The target is a cytochrome c domain-containing protein from Gammaproteobacteria.

Target sequence: MKTILLFSIITLASLTSSNLSAAGDAAAGKASYMICAACHGVKGEGNRGMQSPRLAGQDAWYIASSLKRFKDGTRGANDPVAATMVPMAKMLSDKQIEDVSAYIATL

Starting nanobody (residues numbered sequentially along each chain): EVQLVESGGGLVQAGGSLGLSCSASGLTFPIAFSGWYRQAPGKQREFVARIISDGIIRYADTVKGRFTISRDNAKNTVYLQMNSLKPEDTAVYYCSSMVLFLGLYWGQGTLVTVSS

Predicted structure:
Amino acid sequence: MKTILLFSIITLASLTSSNLSAAGDAAAGKASYMICAACHGVKGEGNRGMQSPRLAGQDAWYIASSLKRFKDGTRGANDPVAATMVPMAKMLSDKQIEDVSAYIATL
Amino acid sequence: EVQLVESGGGLVQAGGSLGLSCSASGLTFPIAFSGWYRQAPGKQREFVARIISDGIIRYADTVKGRFTISRDNAKNTVYLQMNSLKPEDTAVYYCSSMVLFLGLYWGQGTLVTVSS
Repeated sequence: MKTILLFSIITLASLTSSNLSAAGDAAAGKASYMICAACHGVKGEGNRGMQSPRLAGQDAWYIASSLKRFKDGTRGANDPVAATMVPMAKMLSDKQIEDVSAYIATL
Repeated sequence: EVQLVESGGGLVQAGGSLGLSCSASGLTFPIAFSGWYRQAPGKQREFVARIISDGIIRYADTVKGRFTISRDNAKNTVYLQMNSLKPEDTAVYYCSSMVLFLGLYWGQGTLVTVSS
């Protein structure tokens, strides 16, 4: 009486990495930044004459959270200087916000 | 192509009034905000007034209470009413509009001279 052969399932190790919550794509963010540069500078250096603060040297998470708050109306509504950013943030998708924030962090 | 054209500049006596307009043409996307800036000889361009697409307005402290920015969306035109003019208001006045997806546009400027 010969031993029962156990079927070995060779599981193909397809590591489907979940890219949820991955940092934004800085290369894609550069394209979105082109419109920001008109006021914030090509290198994120800011422009006092436009009342546009420096972005260079700021963390991606802070830029992203700020853009989300502009977009949802919880920031800028009662500050006429900051209110300029509300329509700018509203034109960005959630993905573009993450991507442009990653790009800004490289400046 | 997007073009901004200022008009209404000229010579005015101190204490007088002058109205500027800025007409936009070639718009394929909405304007996010428009503003007025000025540059006196030998000085950097400075902010005067801004109007956001949602209607929020800001003035520079030096013009607050004397200048009024307004907008006519049907005509794609932004206005700057300047009252109680002073010699220090003498400058070339530029309009600017941020056109969504396209970027920031400038007019070629209109000279305002306030004599004492």

All structures and outcomes below are predictions from a structural model, plausible but not checked by experiment.

Q: How does the starting nanobody respond to Ile52His in CDR2 together with Phe101Tyr in CDR3?

A: It ranks far worse, and the model finds no reliable binding arrangement. Ile52 rests against the target's Ala83, Thr84 and Pro87, and Phe101 against its Met91. Both swaps bring polar groups to largely nonpolar contacts, which may be the cost, though their shares cannot be separated.

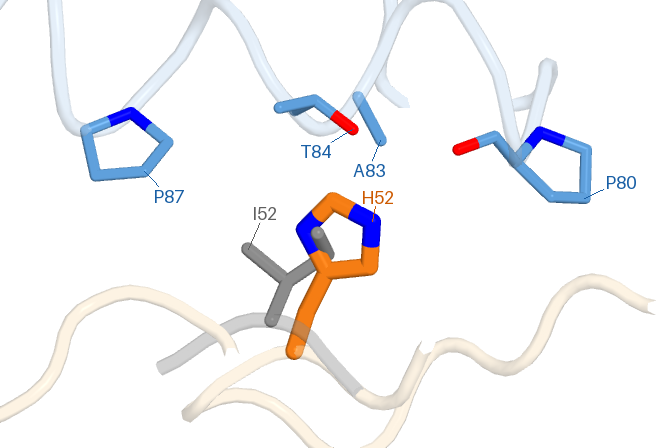
Ile52His beside the target's Pro80, Ala83, Thr84 and Pro87, with the old side chain gray, the new one orange and target residues blue, as in all close-ups. These views use one predicted model apiece and draw its polar contacts as dashes; the discussion ignores those that don't recur across predictions.

Q: What do Asp54Ser and Arg58Ala, both in CDR2, do to the starting design?

A: The pair is predicted to boost binding, and this variant becomes the current lead. Position 54 has no lasting contact with the target as either residue. Arg58 hydrogen-bonds to the target's Gln51 and lies against Gln51, Pro80 and Val81, whereas alanine keeps only Pro80 and Val81. The arginine's hydrogen bond is evidently dispensable, but the gain could come from either swap.

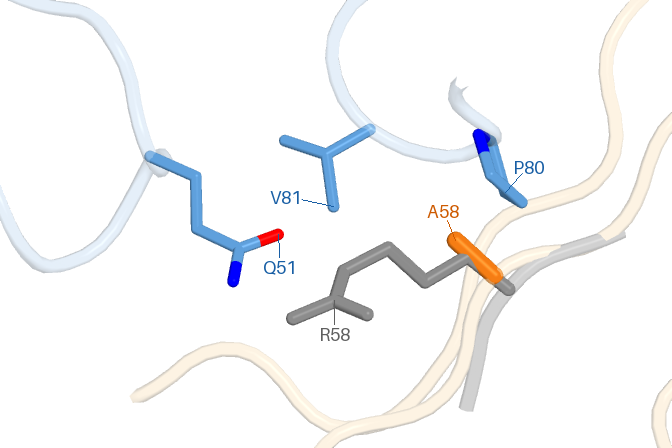
Arg58Ala with the target's Gln51, Pro80 and Val81.

Q: How does the current lead fare with Arg50Gly in CDR2 and Leu100Tyr in CDR3?

A: It comes out far behind in the prediction, with no trustworthy placement on the target. Arg50 both hydrogen-bonds to the target's Thr84 and lies against it, and glycine has no side chain for either job. Tyrosine also adds bulk where Leu100 meets the target's Met91, so either swap could be responsible.

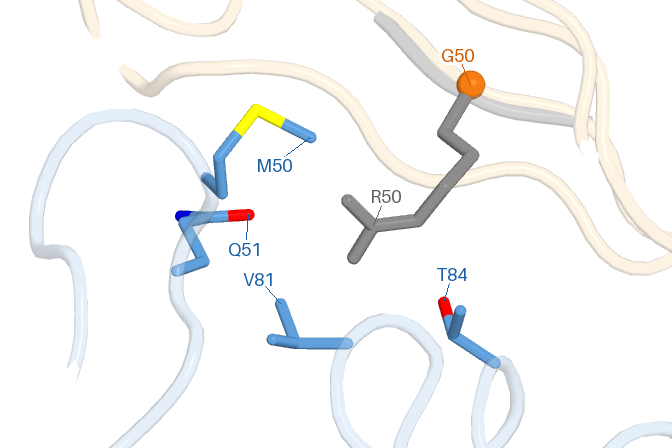
Arg50Gly, overlaid on the earlier design's pose, with the target's Met50, Gln51, Val81 and Thr84.

Q: What happens with Arg50Trp alone?

A: The variant underperforms badly in silico and cannot be docked with confidence. This round isolates position 50. A rigid indole probably cannot reproduce the way arginine's flexible, charged side chain reaches the target's Thr84.

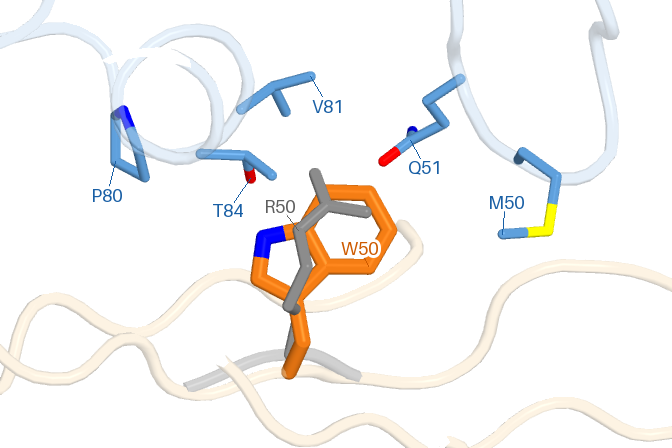
Arg50Trp, overlaid on the earlier design's pose, with the target's Met50, Gln51, Pro80, Val81 and Thr84.

Q: What is the effect of Ile56Arg in CDR2?

A: It ranks worse than the current lead. Isoleucine sits against the target's Pro80 and Ala83, and arginine exchanges those contacts for a hydrogen bond to the backbone of Ala77. The new bond apparently does not repay the lost nonpolar packing.

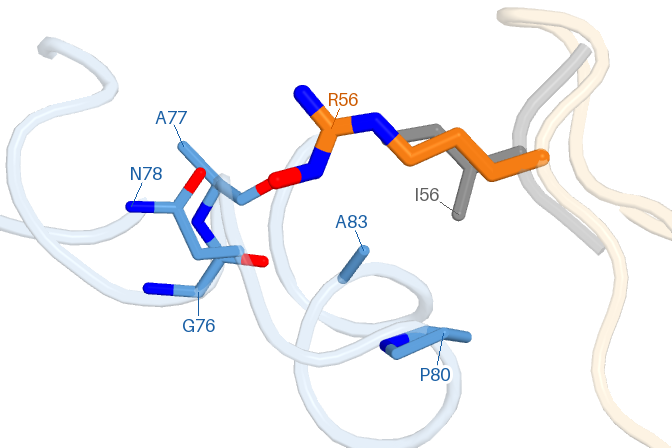
Ile56Arg with the target's Gly76, Ala77, Asn78, Pro80 and Ala83.

Q: And Ile57Tyr, at the neighbouring position?

A: This swap is predicted to diminish binding. Both side chains only graze the target's Pro80, so the contacts do not explain the loss.

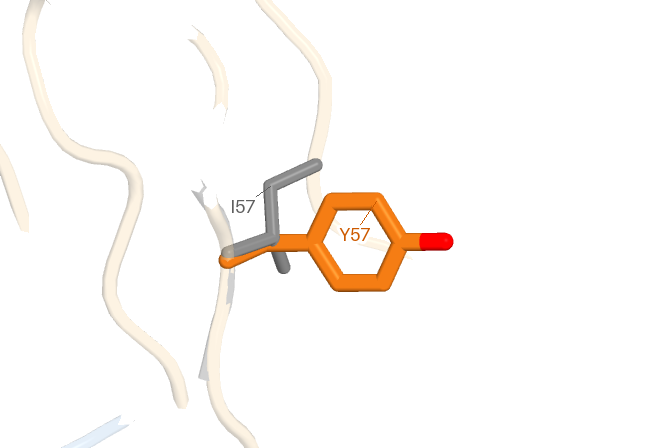
Ile57Tyr, with no target residue close enough to be drawn.

Q: What comes of combining Ser53Ile in CDR2 with Leu100Lys in CDR3?

A: The variant ranks about level with the current lead, which stays in place. Position 53 just brushes the target's Pro87 before and after. Lysine keeps leucine's contact with the target's Met91, presumably through the hydrocarbon part of its side chain.

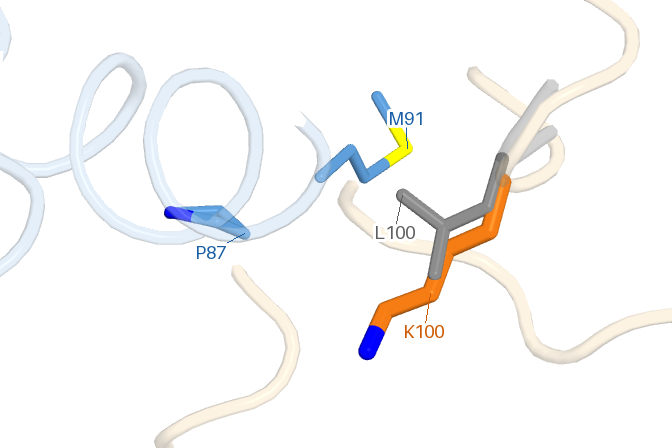
Leu100Lys with the target's Pro87 and Met91.

Q: How do Arg50Tyr and Phe101Leu perform together?

A: They are predicted to destabilize the complex severely, leaving no credible pose. Arginine's hold on the target's Thr84 is removed, and the ring against its Met91 is replaced. The tryptophan result makes position 50 the likelier cause, though this round does not isolate it.

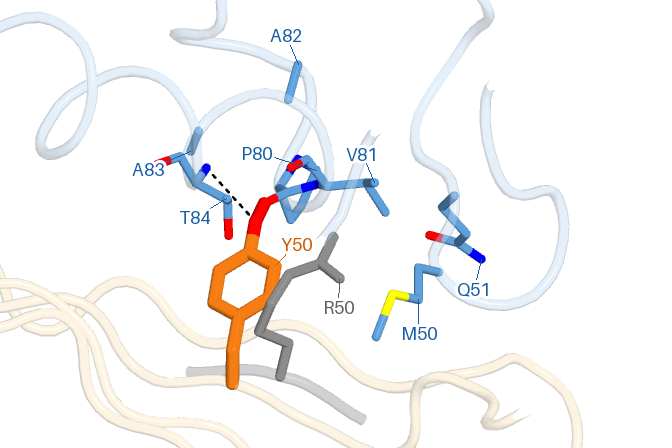
Arg50Tyr with the target's Met50, Gln51, Pro80, Val81, Ala82, Ala83 and Thr84.

Q: What does Phe33Gln in CDR1 do?

A: The design ranks far worse, and its position on the target becomes uncertain. Phe33 presses against the target's Thr84 and Met88, residues about one helical turn apart. A flat nonpolar ring suits a methionine and a threonine methyl group, and a flexible polar amide probably cannot fill that space as well.

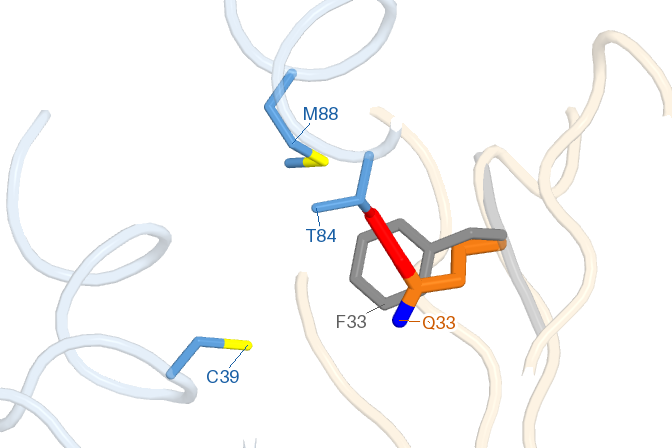
Phe33Gln with the target's Cys39, Thr84 and Met88.

Q: What follows from Leu104Phe in CDR3?

A: It comes out far behind in the prediction. Leucine touches the target's Ala38, and phenylalanine reaches Ile35 and Cys39 as well. Elsewhere, the binder's Phe47 gains contact with the target's Met50, and the binder's Met98 with Met91. However, Ile52 loses the target's Thr84 and Phe101 loses Met91. The larger ring seems to shift the whole interface, so added local contact need not mean a better fit.

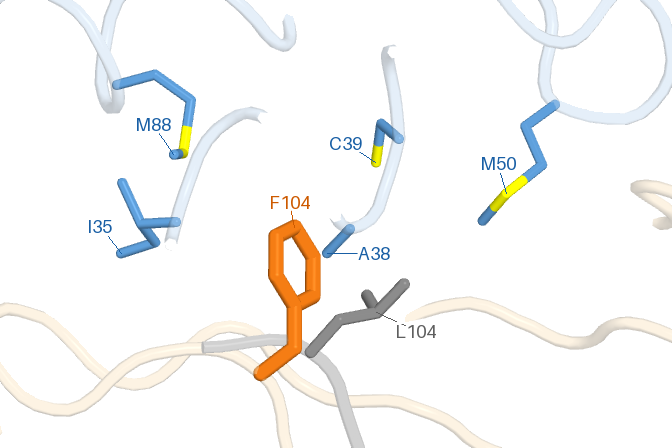
Leu104Phe with the target's Ile35, Ala38, Cys39, Met50 and Met88.

Q: Where do Ile52Thr and Phe101Ile leave the design?

A: The prediction is essentially unchanged, and neither swap is carried forward. Threonine, branched like isoleucine, keeps the contacts with the target's Ala83 and Thr84. Ile101 only skims the target's Ile35 and Met91, and the binder's Arg50 loses its hydrogen bond to Thr84. Neither that particular bond nor the ring at 101 looks essential.

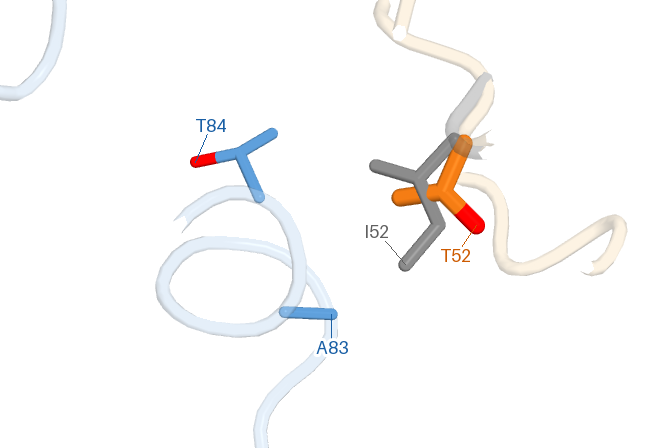
Ile52Thr with the target's Ala83 and Thr84.

Q: What about Phe33Ser in CDR1 with Leu102Ile in CDR3?

A: The pair is predicted to diminish binding sharply, and no dependable complex emerges. Leu102 has only a glancing contact with the target's Ile35, while serine removes the ring that covers Thr84 and Met88. Given the glutamine result, position 33 is the more probable cause.

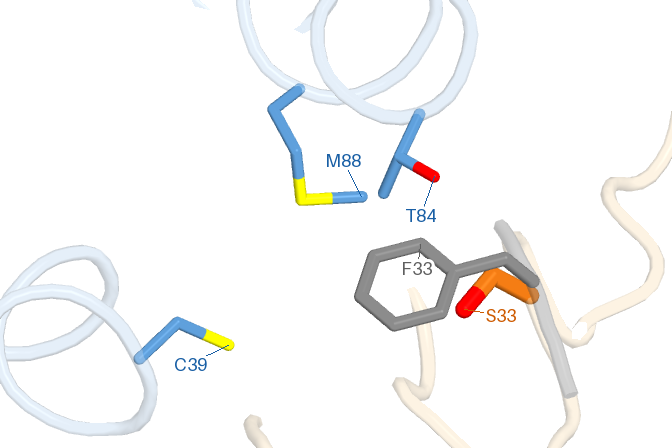
Phe33Ser with the target's Cys39, Thr84 and Met88.

Q: How does Ile52Val do on its own?

A: It outperforms the current lead in silico and takes its place. Valine is one carbon smaller, yet it keeps the target's Ala83 and Thr84 and adds Pro87, which isoleucine no longer holds in the preceding lead. The binder's Arg50 moves its hydrogen bond from Thr84 to the backbone of the target's Pro80. The smaller branched side chain may let CDR2 settle more snugly on this helical surface.

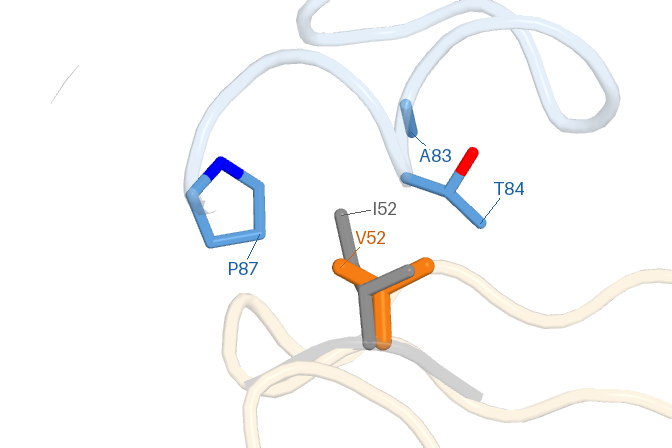
Ile52Val with the target's Ala83, Thr84 and Pro87.

Q: What is the result of Ile56Thr together with Phe101Pro?

A: The swaps are predicted to stabilize the complex, and both enter the current lead. Threonine retains the target's Pro80 and Ala83, while proline gives up the packing on Met91 and only brushes it and Ile35. The binder's framework Phe47 gains a backbone-to-backbone hydrogen bond with the target's Gly49, and Ala58 gains contact with Val81. Arg50 drops hydrogen bonds to the target's Gln51 and Pro80 backbone and picks one up with the backbone of Met50. The gain may reflect this reseating, or a CDR3 stiffened by proline, and neither swap can be credited alone.

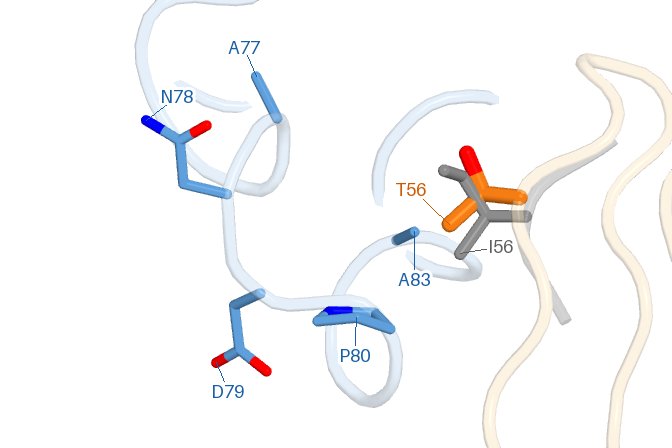
Ile56Thr with the target's Ala77, Asn78, Asp79, Pro80 and Ala83.

Q: How does this lead take Arg50Ser and Ile57Val?

A: It ranks far worse, without a convincing bound arrangement. Arg50 now hydrogen-bonds to the backbones of the target's Met50 and Val81 while lying on Thr84, a span that serine is too short to cover. Ile57 hardly meets the target's Pro80, so the arginine is the likelier loss.

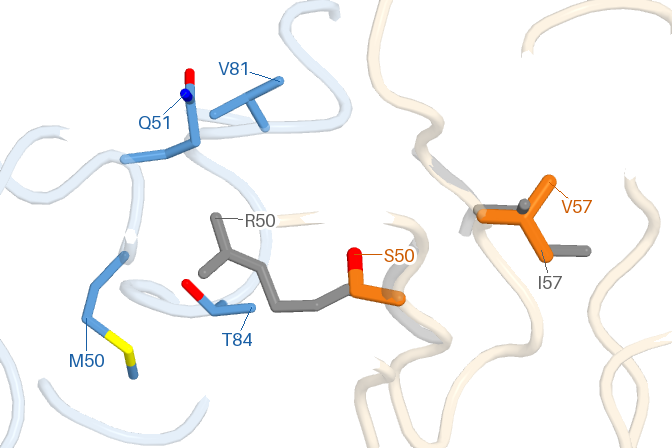
Arg50Ser and Ile57Val, overlaid on the earlier design's pose, with the target's Met50, Gln51, Val81 and Thr84.

Q: What does Thr56Phe bring?

A: It underperforms the current lead in silico. The ring keeps the target's Pro80 and Ala83 and extends to Ala77, so no lost contact accounts for the drop. Together with the arginine result, this suggests that the site prefers a compact side chain.

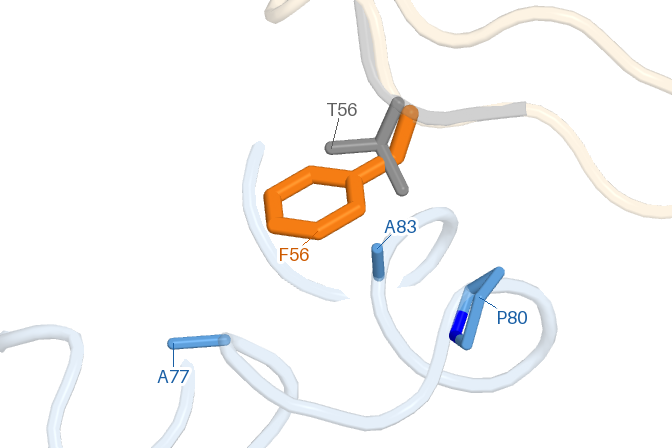
Thr56Phe with the target's Ala77, Pro80 and Ala83.

Q: How do Phe33Tyr and Leu100Ile compare with the current lead?

A: They come out far behind in the prediction. Position 33 still meets the target's Thr84 and Met88, and position 100 still meets Pro87, Met88 and Met91, so the contacts offer no explanation. A poorly accommodated hydroxyl or the altered branching could be at fault.

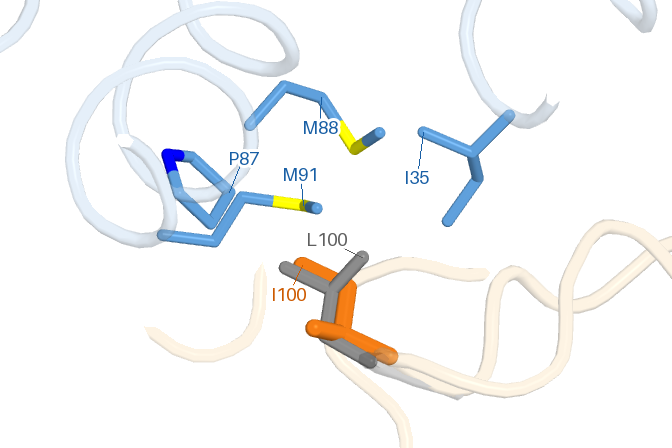
Leu100Ile with the target's Ile35, Pro87, Met88 and Met91.

Q: What is the effect of Ile57Trp?

A: The variant ranks worse. Tryptophan, like isoleucine, scarcely reaches the target's Pro80. As with tyrosine, the contacts show no cause, and a large ring here may instead disturb the binder's own CDR2.

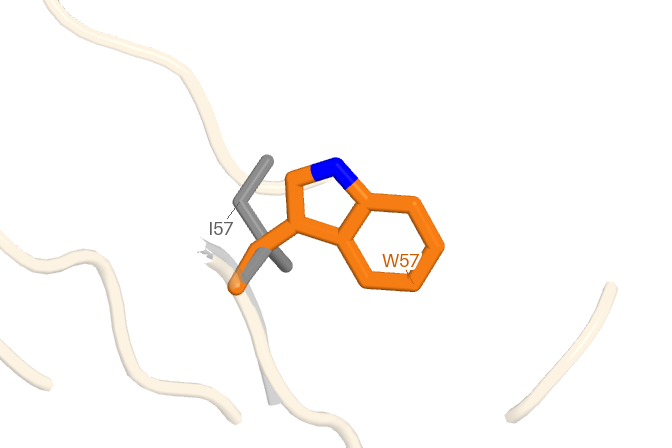
Ile57Trp, with no target residue close enough to be drawn.

The best design overall is the lead formed by Ile56Thr and Phe101Pro, which also carries Asp54Ser, Arg58Ala and Ile52Val. It ranks far better than the start, and its interface is predicted with confidence.

Final sequence: EVQLVESGGGLVQAGGSLGLSCSASGLTFPIAFSGWYRQAPGKQREFVARIVSSGTIAYADTVKGRFTISRDNAKNTVYLQMNSLKPEDTAVYYCSSMVLPLGLYWGQGTLVTVSS

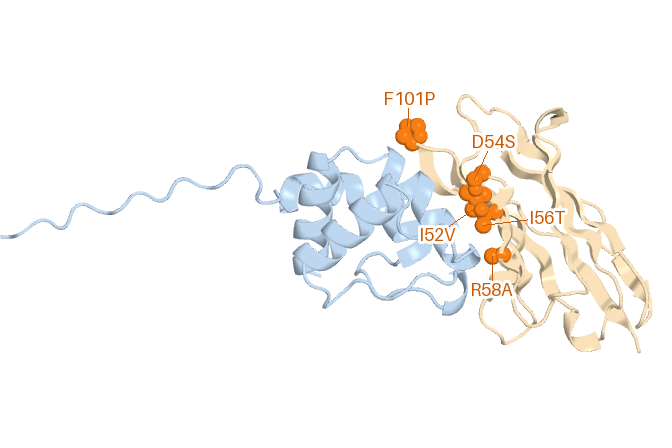
The whole final complex, with the target pale blue, the binder pale orange and the side chains that differ from the start shown as orange spheres.

The predictions favor a binder that covers the target's largely nonpolar helical surface from Pro80 to Met91, anchored by Arg50 and Phe33. Arginine at 50 offers the length and hydrogen-bond donors to link the backbones of the target's Met50 and Val81 while resting on Thr84. Phenylalanine at 33 supplies a plain aromatic ring for Thr84 and Met88. Every variant that changes either residue ranks far worse, even the one pairing tyrosine at 33 with isoleucine at 100.

Around these anchors, the predictions favor compact side chains: valine at 52 against the target's Ala83, Thr84 and Pro87, threonine at 56 against Pro80 and Ala83, and alanine at 58 against Pro80 and Val81, the last two supported only in paired swaps. In CDR3, the binder's Met98, Leu100 and Leu104 give aliphatic cover to the target's Ile35, Ala38, Pro87, Met88 and Met91, while position 101 needs no aromatic ring. The framework completes the interface, with Tyr37 and Trp106 on the target's Met50 and Phe47 at Gly49 and Gln51, though these are never varied. The changes to avoid are replacing either anchor, putting arginine at 56, and adding large rings at 56, 57 or 104, even where they reach more of the target.